# A minibinder against the ricin B lectin domain-containing protein of Rhizoctonia solani

Target sequence: MSISDGIYRIFNVGNEKYRLAFYDSDTVKANDSSNVKVEIKNVTSGQQIRFNDSGVNPSTSDWFGYNTNLKPNNRVIQRTNKQGLTGDNLLWAITSAGPEQYSIKVWNGDAAWTLPSNPGNPTDINLEPSGGKPEQLWKIEKA

Starting binder: GPPDKEFTPEQQRQFEALEAQLFEAVKLRDKNEGNPVLAAFFEAQAEMLKAMMETLAKIRDSQ

Co-folded model of the target and the binder:
Amino acid sequence: MSISDGIYRIFNVGNEKYRLAFYDSDTVKANDSSNVKVEIKNVTSGQQIRFNDSGVNPSTSDWFGYNTNLKPNNRVIQRTNKQGLTGDNLLWAITSAGPEQYSIKVWNGDAAWTLPSNPGNPTDINLEPSGGKPEQLWKIEKA
Amino acid sequence: GPPDKEFTPEQQRQFEALEAQLFEAVKLRDKNEGNPVLAAFFEAQAEMLKAMMETLAKIRDSQ
């Protein structure tokens, strides 16, 4: 079942203290203290995700994306307009893995949002081959 | 280390207010990239707001 459009908070299942966090950065971060919200919007071929910058509706934040030319560890990219990312590179496949638990993968591949093992604070979110491990599962709860 | 506690409703409102100001400061810095004085002002504002958000989280964790 696909997730409905809405405003959410996103937490890592494998390390439940880690959640998405806003930093002034090219990449999306996670840390152990933030309480920021994201907008998730279903589109024809997948989902778009962006920070819900409080006090603005609709949000003016860039849609999150990925750059398939980066290796070996792609990152979830925050400043996607700056990088000129368009089309499928701004699309995600969010797949249910239980109550409020989801895998988030690039739309056109197998790479999944992955919290690094022994993460820094803050840390980037890696895009790694999907293997169903807890670090690749995310609790996405209505805010 | 990882947070032990949730924000109270008042702390959540304070966090959201700081977050909105941080988003705005970053946008204003970028909008003013051709004006070094204004860009530096907004960058300093963004750093202060980030520090206040971190402090609020520390207060939450110490309750």

All structures and outcomes described here were computed, and none was tested at the bench.

## Helix 1 and the N-terminal loop

Mutant F23A had lower predicted affinity than the starting design, which remained the current lead. Phe23, on binder helix 1, had rested against target Phe22, Phe51 and Asp53. With alanine, no reliable binding arrangement emerged, probably because a methyl group could not cover that largely aromatic patch.

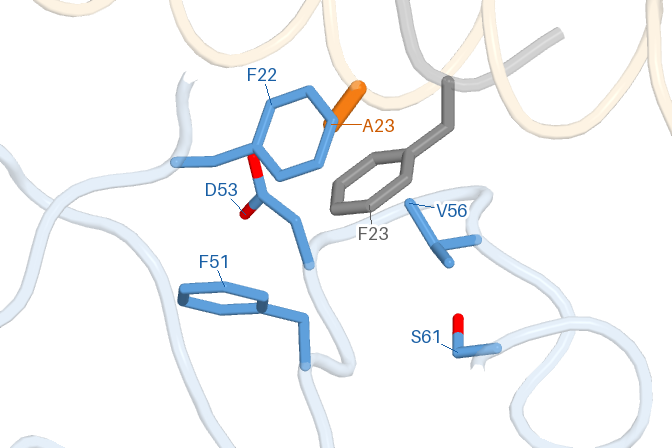
F23A near target Phe22, Phe51 and Asp53, with the old side chain gray, the new one orange and target residues blue. Dashes in these pictures mark polar contacts in a single prediction; some don't hold up in repeat predictions, and the text doesn't count them.

With E19W in place, the binder was predicted to bind worse. Glu19, on helix 1, had touched target Val36 and hydrogen-bonded to target Ser54. The mutant's placement was uncertain, suggesting that a bulky indole suited this partly polar site poorly.

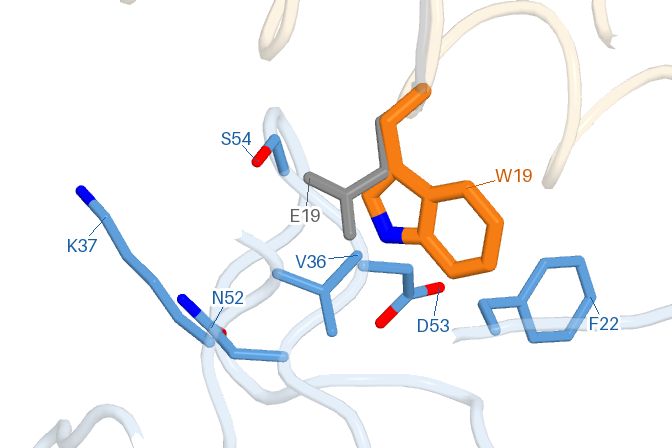
E19W laid onto the earlier pose, near target Phe22, Val36 and Ser54.

Under P3S, predicted affinity rose sharply, and this mutant became the current lead. In the binder's N-terminal loop, Pro3 had leaned on target Lys17 and Asp32, whereas Ser3 hydrogen-bonded to both through its backbone. Replacing proline frees a backbone amide and loosens the chain, which may have allowed this.

The binder also shifted. Its Gly1 gained a backbone hydrogen bond with target Pro119, its Pro2 met target Tyr18, and its Arg60 hydrogen-bonded to target Ser33, while its Lys27 lost a salt bridge to target Asp53.

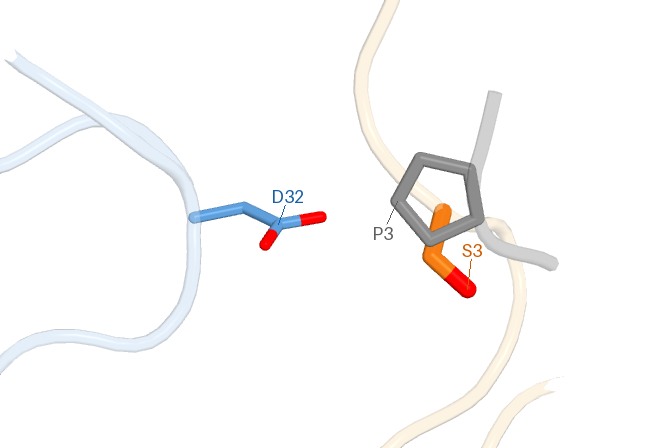
P3S beside target Asp32, with the old binder laid onto the new pose.

## Along helix 1

Mutant E19R+A20L had far lower predicted affinity than the current lead and could not be placed reliably. In the shifted pose, binder Glu19 had hydrogen-bonded to target Ser34 and the backbone of Asn35 and Val36, while binder Ala20 only grazed target Asp53. Losing the glutamate's bonds was a plausible cause, though the larger leucine could have contributed.

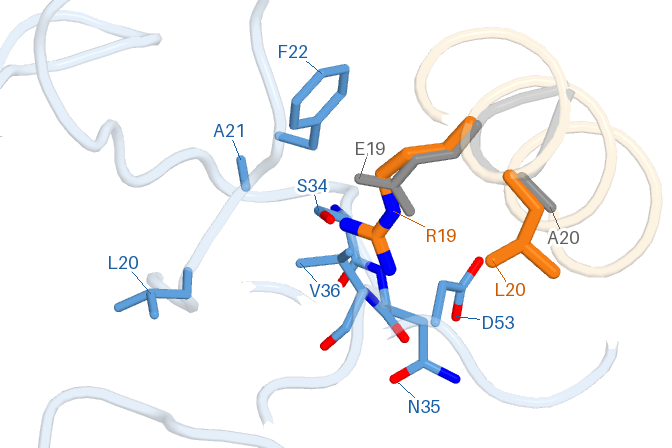
E19R+A20L laid onto the earlier pose, near target Ser34, Asn35, Val36 and Asp53.

With R29Q+D30P, the binder was expected to bind much worse, and its position became uncertain. Binder Arg29 had formed a salt bridge with target Asp24, despite lying near target Arg79; binder Asp30 had no lasting contact. Glutamine removed a charge and proline may have disrupted helix 1, but their effects could not be separated.

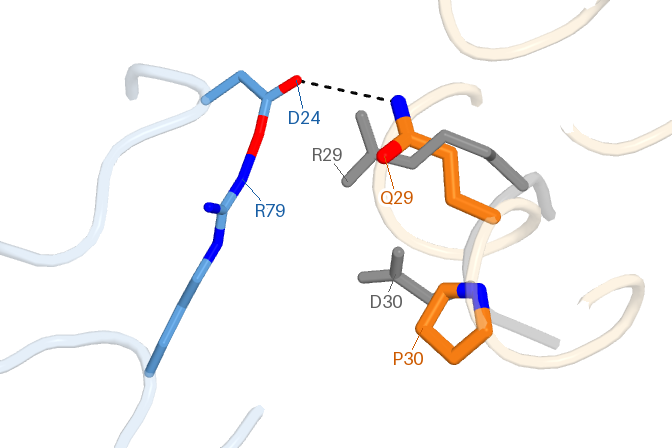
R29Q+D30P with target Asp24 and Arg79.

## Helix 2

Under E43S, predicted affinity hardly moved, and the mutation was not kept. Binder Glu43 had sat near the like charge of target Asp24, and serine made no persistent contact. Any repulsion between the acids apparently cost little.

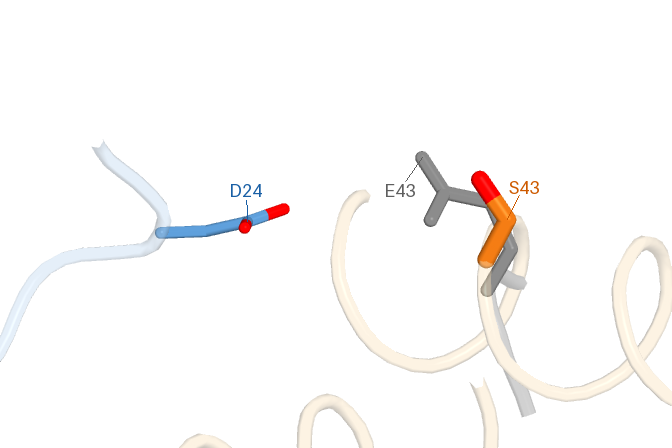
E43S beside target Asp24.

Mutant A39S was similar to the current lead in predicted affinity and was also left behind. Neither alanine nor serine at this helix 2 position engaged the target consistently, so the added hydroxyl had no evident partner there.

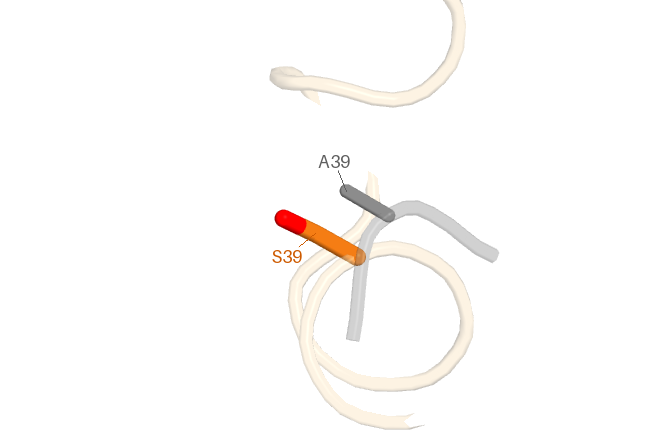
A39S, with no target residue close enough to draw.

## The N-terminal loop and the target's Ser33 to Val36 stretch

With P2F in place, modelled binding was much worse. Binder Pro2 had nestled against target Lys17, Tyr18 and Asp32. Phenylalanine only brushed that lysine, and binder Gly1 lost its backbone bond to target Pro119. The large ring probably kept the N-terminus from lying close to the surface.

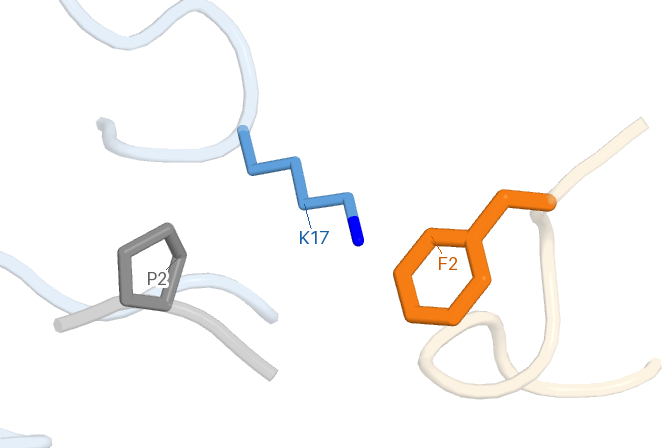
P2F near target Lys17, with the old binder laid onto the new pose.

Under F7M+D30P, predicted affinity fell steeply, and no dependable complex emerged. Phe7, in the binder's loop, had lain against target Ser33, and flexible methionine may have replaced its flat ring poorly. Both mutants carrying D30P fared badly, consistent with damage to helix 1, but the proline was never tested alone.

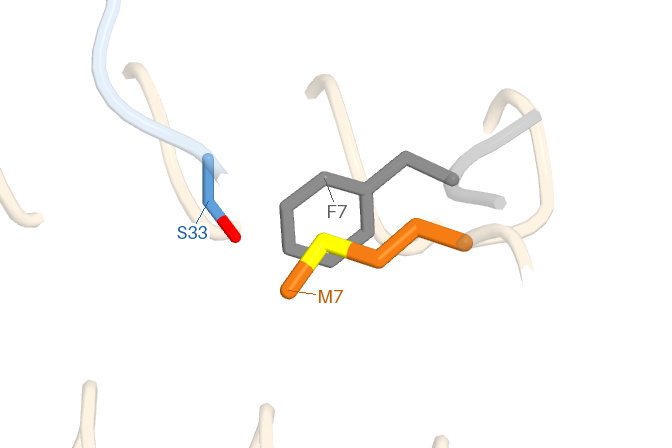
F7M beside target Ser33.

Mutant E19R had far lower predicted affinity than the current lead, with no well-defined pose, so arginine was harmful even without A20L. Binder Glu19 could accept hydrogen bonds from target Ser34 and the adjoining backbone. Arginine is longer, positive and a donor, and presumably could not take over that role.

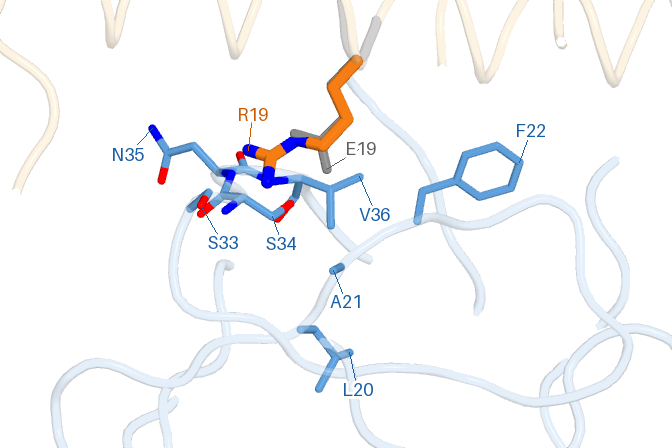
E19R laid onto the earlier pose, near target Phe22, Ser34, Asn35 and Val36.

With E19V+R29L, the binder was predicted to bind far worse and found no convincing placement. These hydrophobic side chains could reproduce neither binder Glu19's hydrogen bonds to the target loop nor binder Arg29's salt bridge to target Asp24. Either loss might have been responsible.

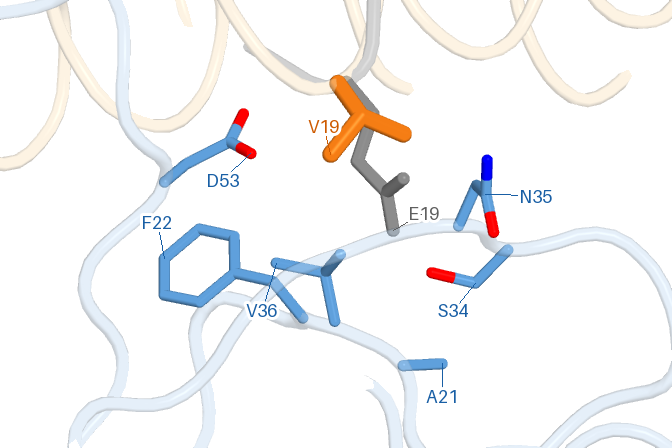
E19V laid onto the earlier pose, near target Ser34, Asn35 and Val36.

## Both helices at target Asp32 to Asn35

Under E6Y+R60K, predicted affinity dropped sharply. Arg60, on binder helix 2, had made a salt bridge with target Asp32 and a hydrogen bond to target Ser33. Lysine kept the charge but scarcely reached either, hinting that the broad guanidinium group mattered. In the binder's loop, Tyr6 met target Lys17 where Glu6 had made no stable contact, while binder Pro2 lost its hold on that lysine. This exchange could also have hurt.

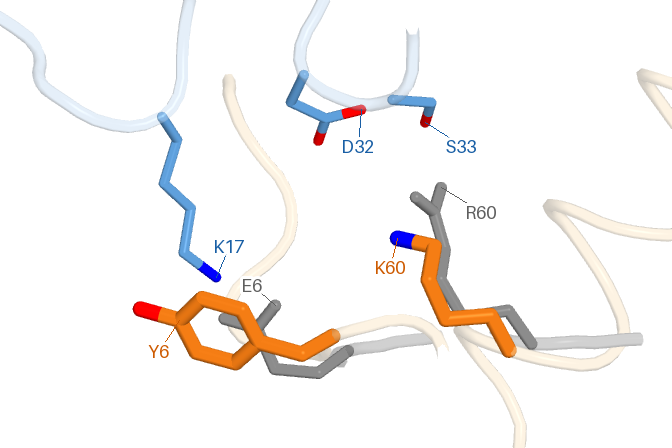
E6Y+R60K with target Lys17, Asp32 and Ser33.

Mutant E43R+R60Y had much lower predicted affinity than the current lead, and its pose was unresolved. Arginine at binder position 43 might in principle have complemented target Asp24, but tyrosine at position 60 could not preserve the salt bridge to target Asp32. That loss seemed the likelier cause, though neither mutation was isolated.

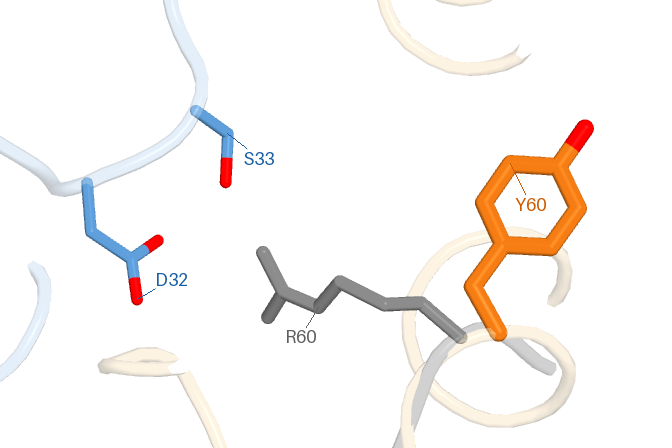
R60Y laid onto the earlier pose, near target Asp32 and Ser33.

With E16D in place, the binder was predicted to bind far better, and this mutant, still carrying P3S, became the current lead. On helix 1, both Glu16 and Asp16 touched and hydrogen-bonded to target Asn35. What changed was binder Glu19, which gained a hydrogen bond to the backbone of target Phe22. Being one methylene shorter, aspartate may have let the helix seat more closely.

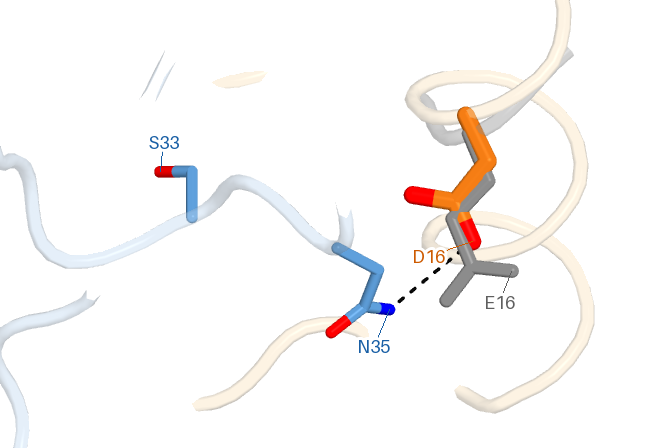
E16D with target Ser33 and Asn35.

## The two ends of the binder

Under P2R+R60Y, predicted affinity fell far below that of the current lead, leaving no trustworthy pose. Binder Pro2 had contacted target Lys17 and Tyr18, so arginine would have brought bulk and positive charge near a lysine. Tyrosine again removed binder Arg60's pairing with target Asp32, and both mutations may have contributed.

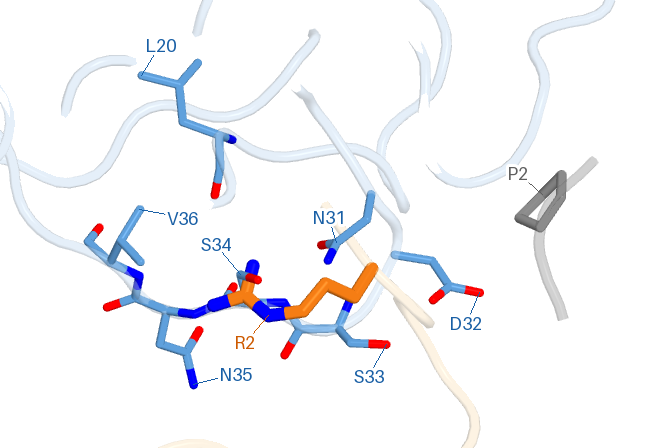
P2R laid onto the earlier pose, with target Asn31, Asp32, Ser33 and Ser34.

Mutant R60Q had far lower predicted affinity and no settled position on the target. This single mutation showed that binder Arg60 mattered in its own right. Glutamine can form hydrogen bonds but is shorter and neutral, so it probably could not replace arginine's combined grip on target Asp32 and Ser33.

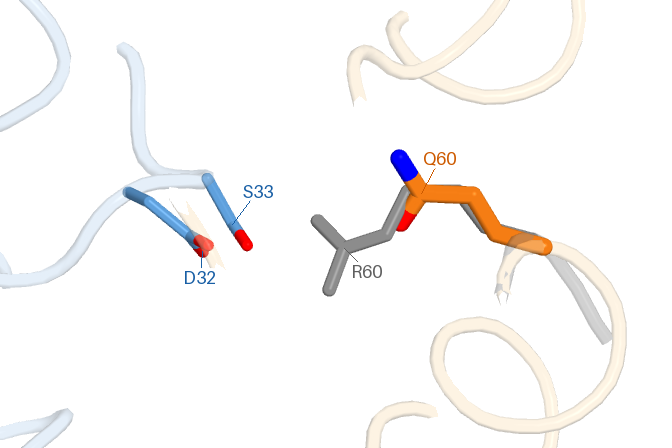
R60Q laid onto the earlier pose, near target Asp32 and Ser33.

With P2A+M53Q, the binder was expected to bind better, and both mutations were kept. Binder Ala2 retained proline's contacts with target Lys17 and Tyr18 and added a backbone hydrogen bond to that tyrosine. On helix 2, neither Met53 nor Gln53 held a steady target contact. Elsewhere, binder Glu19 now pressed against target Phe22, and binder Lys50 against target Tyr23. A small residue with a free backbone amide offered a plausible explanation, but an indirect contribution from M53Q could not be excluded.

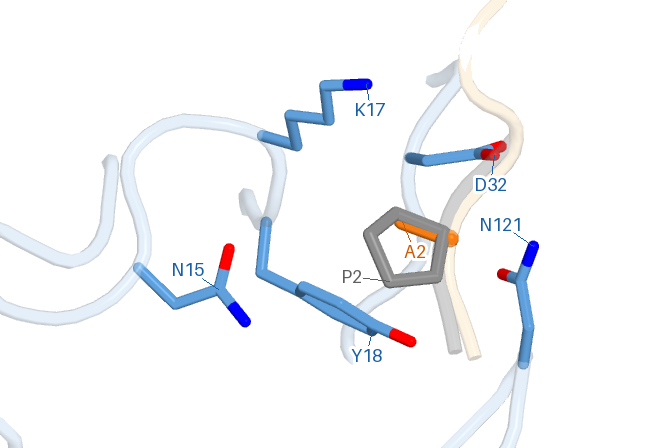
P2A with target Lys17, Tyr18 and Asp32.

## The whole interface

The best design overall was P2A+P3S+E16D+M53Q, with a confidently modelled interface and far higher predicted affinity than the start.

Final binder: GASDKEFTPEQQRQFDALEAQLFEAVKLRDKNEGNPVLAAFFEAQAEMLKAMQETLAKIRDSQ

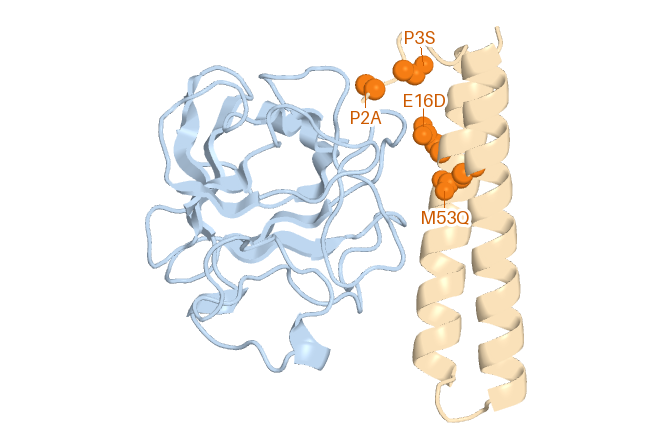
The final complex, with the target pale blue, the binder pale orange and side chains that differ from the start as orange spheres.

The predictions favored a binder that met the target's Asp32 to Val36 loop with closely fitted polar groups: a short aspartate at binder position 16 for target Asn35, a glutamate at 19 for target Ser34 and nearby backbone, and an arginine at 60 for target Asp32 and Ser33. Alongside these, they favored an aromatic ring at binder position 23 against target Phe22 and Phe51. At positions 2 and 3, the best design had small residues whose backbones could bond to target Lys17, Tyr18 and Asp32. Binder Phe7 and Arg29 seemed worth retaining, although each was changed only in a double mutant.

Serine was tolerated at binder positions 39 and 43 without benefit. The predictions argued against bulk at position 2, tryptophan or arginine at 19, trimming Phe23, replacing Arg60 and, less certainly, putting proline into helix 1.